The surface to be covered, on a bacterial RidA family protein, is made of an exposed helix face and the loops and helix beside it. It mixes charged and polar side chains with a few nonpolar ones. The binder is a helical miniprotein of 70 residues. Every structure and binding change described here is a computer prediction, and none has been measured.

Target sequence: MRSRRPGRCPRPRSTSSRPSSATNPRRGTDGERTGPASPGSRVNQRPARASVDSGTTWEALAGYARAVRVGDRILVSGTTATGPDGAVGPGDAAAQTRFILDKIEAAIQQLGGRLADVVRTRVYVRRIEDWEAVARVHGERFRDIRPANTLVQAALVGEAYLVEIEAEAVGGGDAL

Starting binder: GRKRSLNEAYNMFQELKEEAEQDPEKYTLPIIEKILAGLLEAARESLSEESYALFEAIVRSYEEYVRERQ

Folding the sequences together gives this model.
Amino acid sequence: MRSRRPGRCPRPRSTSSRPSSATNPRRGTDGERTGPASPGSRVNQRPARASVDSGTTWEALAGYARAVRVGDRILVSGTTATGPDGAVGPGDAAAQTRFILDKIEAAIQQLGGRLADVVRTRVYVRRIEDWEAVARVHGERFRDIRPANTLVQAALVGEAYLVEIEAEAVGGGDAL
Amino acid sequence: GRKRSLNEAYNMFQELKEEAEQDPEKYTLPIIEKILAGLLEAARESLSEESYALFEAIVRSYEEYVRERQ
């Protein structure tokens, strides 16, 4: 059953040697999408990806996107109740969770998915005593979706934020 | 009027969502769309551009959810 050739990721014959890792993303990455095709990029194509930014200074400072889609997977970065003018729902973990989940859903939809596609959530609460209030909001939103979940206490960046959530969605439609 | 914060705009939106869920006979799709349009118009006049863009994305997502459930 095993093939002698390299399995699904053979090195292309035309490039004999070392496939480069992500250390040096070519290409394919930035908005270089228009214009003439680059032969090197065509030979070692990476899956297309799209991303959504929310314009926060944290995204620029730390080099991450609000959400990224590759194929049928959407990954949503850790999300807090951050607004440009401060936290939404200050002091209220349930309110923060509602806002967070709305932000996550909007980001997923901007990338062509739906909340129903969410298969994984990880929830981080600043104060362990908020766990039930947060879990109840999560439960109301995901009652019929039932993603895999982790809920743990963690120190969060910024004292105003009581809750942070990351999510993964899979199987979103190919059409928007 | 005084400038509203994103927190205040979001709270008004949450109140609409709760009312619509509790009284679906009163909150038909055309009524919800009209109320949401008003919320967006008020938010455009009172929020920063960045806060408005975020608020609009959230409101549009809910609007689409409601439309699909009708």

The starting binder cannot be placed on the target with confidence. Each mutant is made from the best design so far and compared with it.

## L6Y

L6, in the binder's first helix, has no known partner while the placement is uncertain. With L6Y, the predicted grip on the target stays about as it was. The tyrosine mutant is no easier to place, so there are no contacts to interpret, and we keep the starting design.

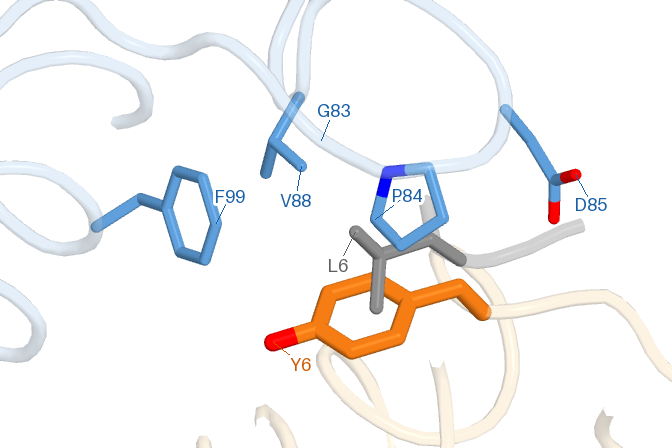
L6Y near target G83, P84, D85, V88 and F99, with the old side chain gray, the new one orange and target residues blue. Only one of the repeated predictions is pictured each time, with dashes for its possible hydrogen bonds; the description keeps to bonds found in a majority of the models.

## K17L and E68N

These substitutions remove a positive charge from helix 1 and a negative one from helix 3, neither with contacts we can yet assign. In the double mutant, the binder's predicted hold is weaker. Its position remains uncertain, and we cannot say which substitution is responsible. Both are dropped.

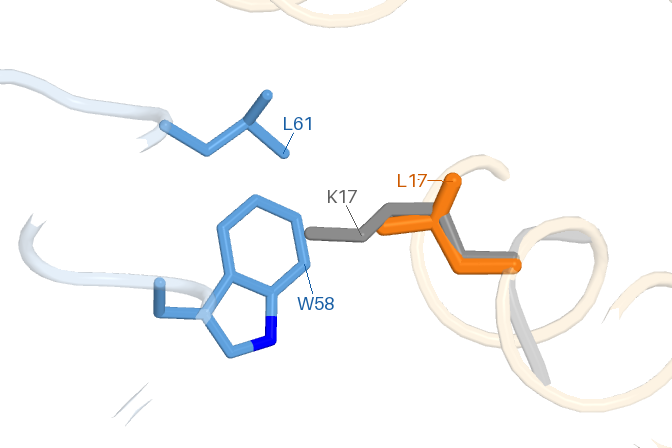
K17L with target W58 and L61, the old binder superposed on the mutant's pose.

## E50F

E50, in helix 3, likewise has no identifiable partner. Set against the starting design, E50F ranks lower for predicted binding. The large aromatic ring brings no dependable placement, so the structure offers no explanation, and the glutamate stays.

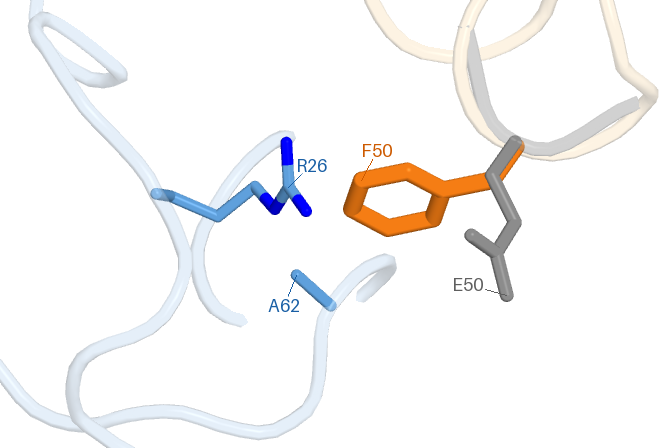
E50F with target R26 and A62, the old binder superposed on the mutant's pose.

## A57L

A57 puts just a methyl group on helix 3, again with no reliable contacts. When it becomes leucine, the modelled grip tightens greatly.

The binder now takes up a well-defined position, with L57 lying against target A106 and Q110. An alanine on the target leaves room for a larger neighbour, and leucine probably fills that room while resting on the methylene groups of the glutamine. Leucine also sits comfortably in a helix. A57L is carried forward, and we can now read the rest of the interface.

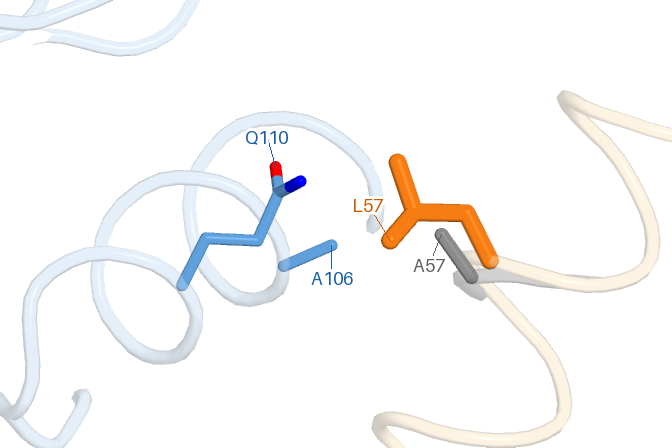
A57L with target A106 and Q110.

## Y10S

The binder's Y10 reaches from helix 1 to target V88, F99 and D102. It also hydrogen-bonds to D102 and to the backbone of R98 and F99. In the Y10S mutant, the predicted hold is weaker.

Of those contacts, serine keeps only some packing against F99. Elsewhere, binder L6 meets F99 and binder E21 forms a salt bridge with target R143, but these evidently do not compensate. Tyrosine probably suits the site because its ring covers nonpolar surface while holding a hydroxyl out to polar partners, which serine is too short to do. Y10 stays.

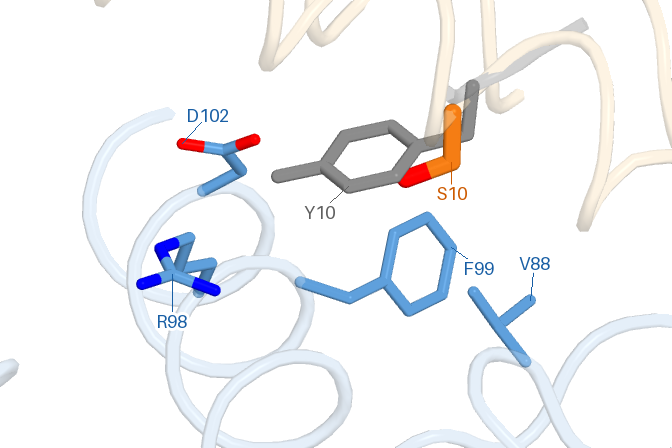
Y10S with target V88, R98, F99 and D102.

## L6T and E50V

Both binder residues lie against a target loop, L6 on V88 and E50 on P84. Compared with the best design so far, the mutant carrying L6T and E50V ranks far lower for predicted binding.

The binder loses its defined position. Threonine and valine are shorter than the residues they replace and branch at the beta carbon, which helices tend to disfavour. Either could be at fault, and neither is kept.

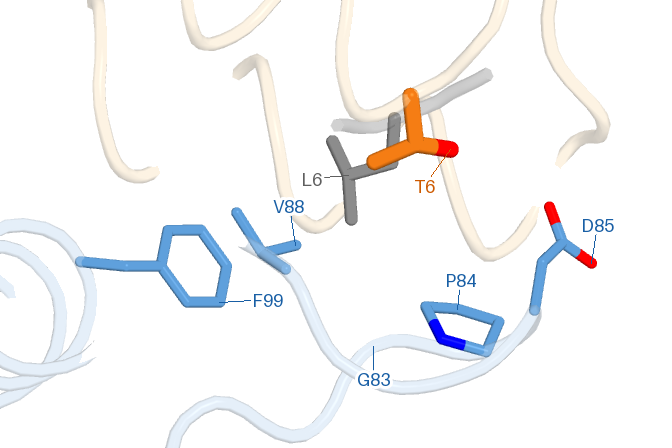
L6T with target G83, P84, D85, V88 and F99, the mutant superposed on the earlier design's pose.

## I58N

I58, next to the leucine introduced in helix 3, rests on target F99 and D102. Changing it to asparagine loosens the computed grip severely, and the binder can no longer be placed reliably. The likely reason is that a polar amide is a poor replacement for hydrocarbon beside a phenylalanine ring, where it would have to shed water with little in return. We keep I58.

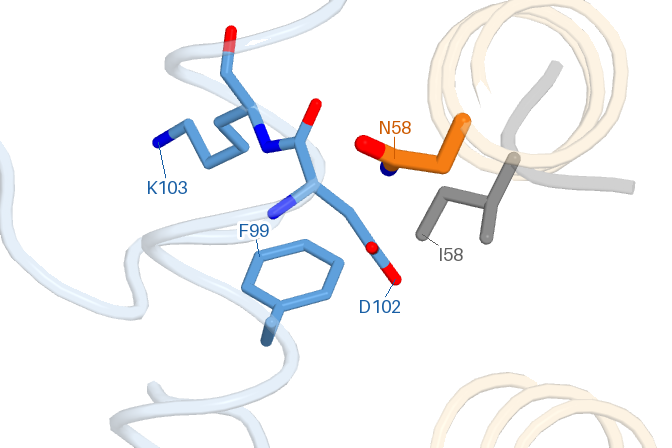
I58N with target F99, D102 and K103.

## E50I

This time E50, the binder's contact with target P84, is changed alone. In the E50I mutant, the predicted hold is far weaker, and the placement becomes uncertain.

One might expect a nonpolar residue to suit a proline, yet phenylalanine, valine and isoleucine here have all appeared in poorer designs. Perhaps the position is exposed enough to need a side chain that touches the ring with its stem and leaves a charged tip in water. The contacts alone do not explain so large a loss. E50 is retained.

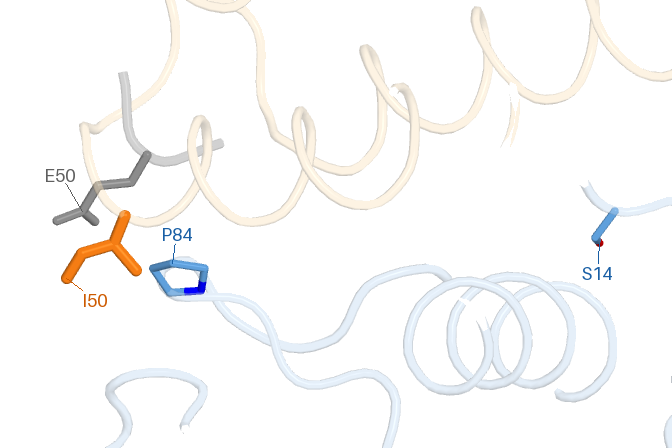
E50I with target S14 and P84.

## I58V

I58V removes a single carbon from the binder side chain that meets target F99 and D102. Against the best design so far, it ranks far lower for predicted binding, and no trustworthy arrangement of the two proteins emerges.

Valine is nonpolar and beta-branched like isoleucine, so polarity cannot be the whole story at this position. Together with I58N, this suggests that the site needs both the reach and the nonpolar surface of isoleucine, which stays.

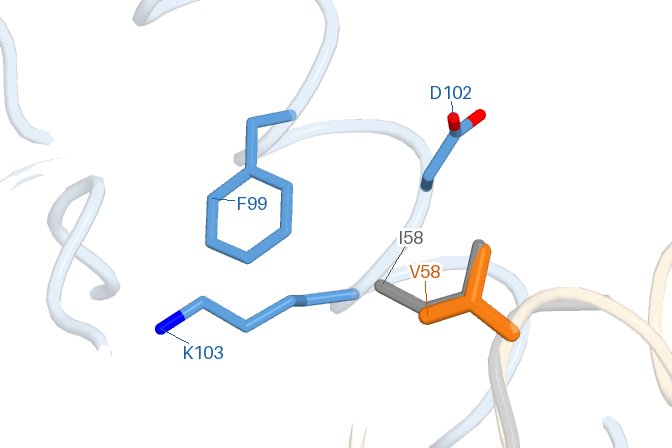
I58V with target F99, D102 and K103, the mutant superposed on the earlier design's pose.

## S51D

S51, in binder helix 3, hydrogen-bonds to D85 in the target loop. With S51D, the predicted grip loosens sharply and the binder's position is no longer clear. The serine hydroxyl can donate a hydrogen bond to a carboxylate, whereas aspartate normally cannot, and it would bring a second negative charge up to D85. That probably accounts for the loss, and the substitution is discarded.

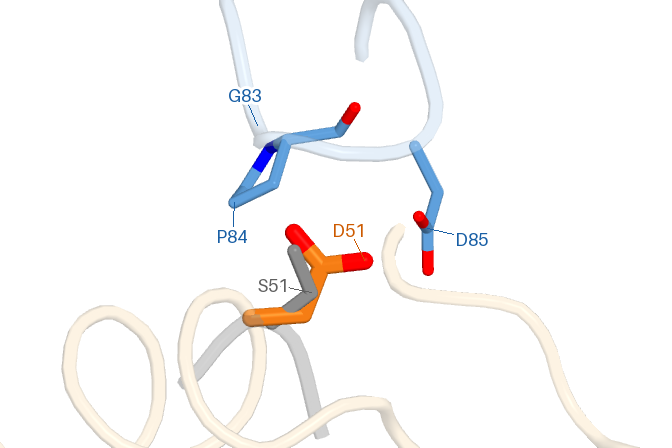
S51D with target G83, P84 and D85.

## L6F

The binder's L6 touches target V88. In the L6F mutant, the modelled hold is about the same.

The ring spreads over P84, V88 and F99, and the residue gains a backbone hydrogen bond with D85. Binder L54 also reaches P84, and binder E64 hydrogen-bonds to target Q109. However, binder N7 loses its bond to the backbone of target G89, and Y10 loses its bonds to the backbone of R98 and F99. The gains and losses appear to cancel, so leucine stays.

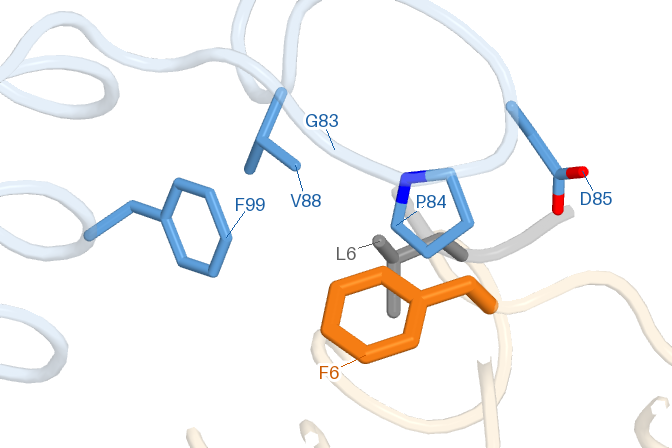
L6F with target G83, P84, D85, V88 and F99.

## Q14S and E64L

In helix 1, binder Q14 lies against target R98, and in helix 3, E64 only grazes target Q109. Compared with the best design so far, the mutant with Q14S and E64L ranks far higher for predicted binding.

S14 hardly reaches R98, while L64 settles against Q109. Leucine may cover the glutamine's stem better than a charged side chain does, and serine may relieve crowding near the arginine. Neither is tested alone, so the gain belongs to the pair. Both are carried forward.

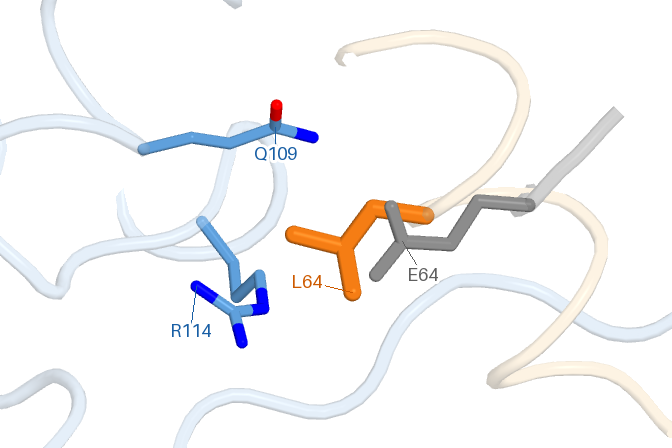
E64L with target Q109 and R114.

## S51D in the new background

With S14 and L64 in place, binder S51 still hydrogen-bonds to target D85. S51D is introduced again, and the predicted grip becomes far looser, once more without a settled position for the binder. The improvement elsewhere apparently cannot make up for trading a hydrogen bond for two facing carboxylates. We keep the serine.

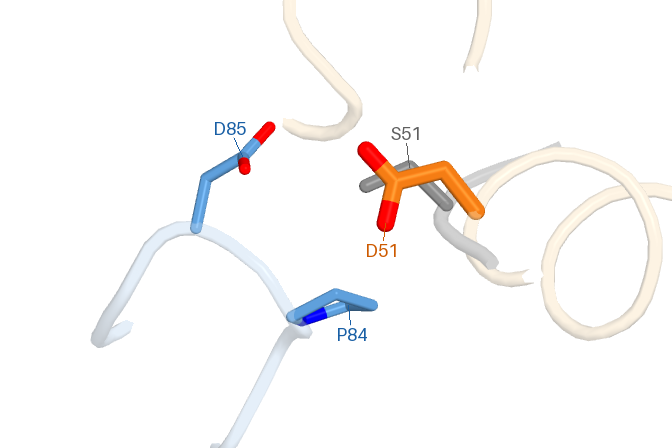
S51D with target P84 and D85.

## Y65R

Y65, in binder helix 3, makes only glancing contact with target E105 and Q109. In the Y65R mutant, the predicted hold is stronger.

The arginine lies along E105 and forms a salt bridge with it. It also comes close to the like charge of target R141, but the pairing with the glutamate seems to outweigh any repulsion. A long, positive side chain appears to use this spot better than the ring did, and Y65R is carried forward.

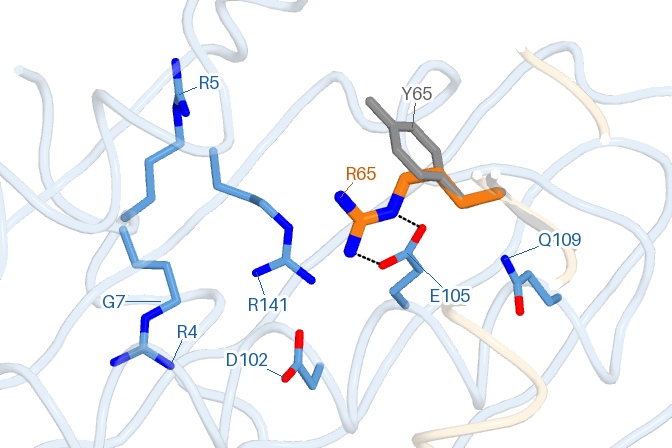
Y65R with target residues including D102, E105, Q109 and R141.

## L6Y in the new background

Binder L6 still rests on target V88, and L6Y can now be examined in a defined complex. Against the best design so far, it ranks about equally for predicted binding.

Like phenylalanine, tyrosine covers P84, V88 and F99 and makes a backbone hydrogen bond with D85. Binder E18 gains a salt bridge with target R98, S51 meets P84, and N7 shifts its hydrogen bond from the backbone of G89 to that of A87. Meanwhile, binder E50 leaves P84 and L54 leaves F99. An aromatic ring here seems to rearrange the interface without improving it, so L6 stays.

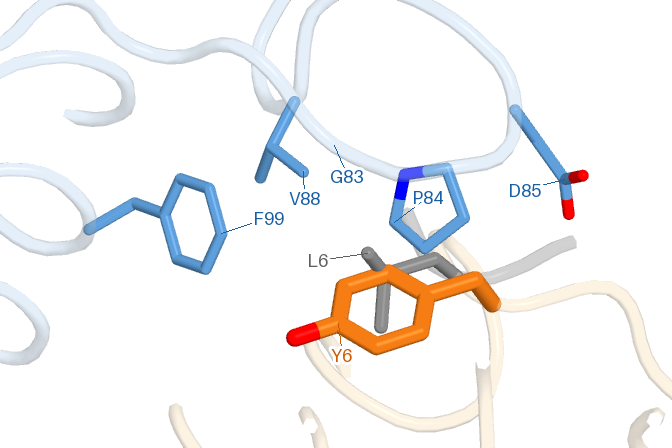
L6Y with target G83, P84, D85, V88 and F99.

## What this target wants from a binder

The best design overall carries Q14S, A57L, E64L and Y65R. It has a confidently modelled interface and is predicted to bind far better than the starting design.

Final binder: GRKRSLNEAYNMFSELKEEAEQDPEKYTLPIIEKILAGLLEAARESLSEESYALFELIVRSYELRVRERQ

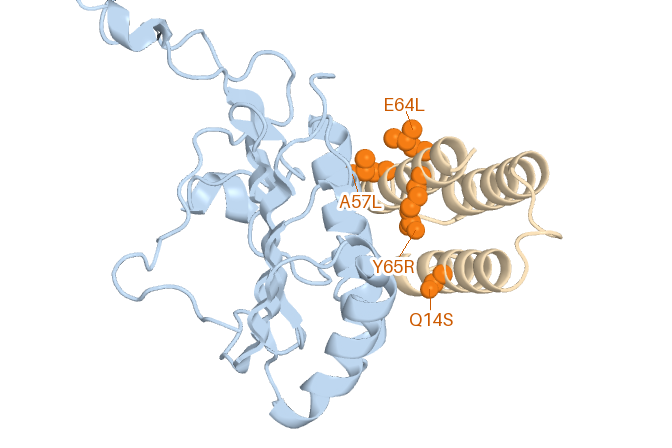
The final complex, with the target pale blue, the binder pale orange and the side chains that differ from the start as orange spheres.

The predictions favour a nonpolar strip on binder helix 3 laid along the target helix. Leucine at 57 covers target A106 and Q110, and isoleucine at 58 meets F99, D102 and K103, with L54 beside it. Leucine at 64, against Q109, is supported only in combination with serine at 14. From helix 1, tyrosine at 10 supplies both packing and hydrogen bonds around target F99 and D102. Position 6, on V88, is more forgiving and takes leucine, phenylalanine or tyrosine about equally.

Around that core, the predictions favour polar side chains matched to their neighbours: serine at 51 for target D85, glutamate at 50 beside P84, and arginine at 65 for E105. In the final model, binder K17 and E68 also form salt bridges with target D102 and R114, and N7 and S61 hydrogen-bond to G89 and Q109, although none of these four is tested alone.

The predictions argue against shrinking Y10, making I58 shorter or polar, putting a hydrophobic residue at 50, and placing a negative charge at 51 opposite the target's D85.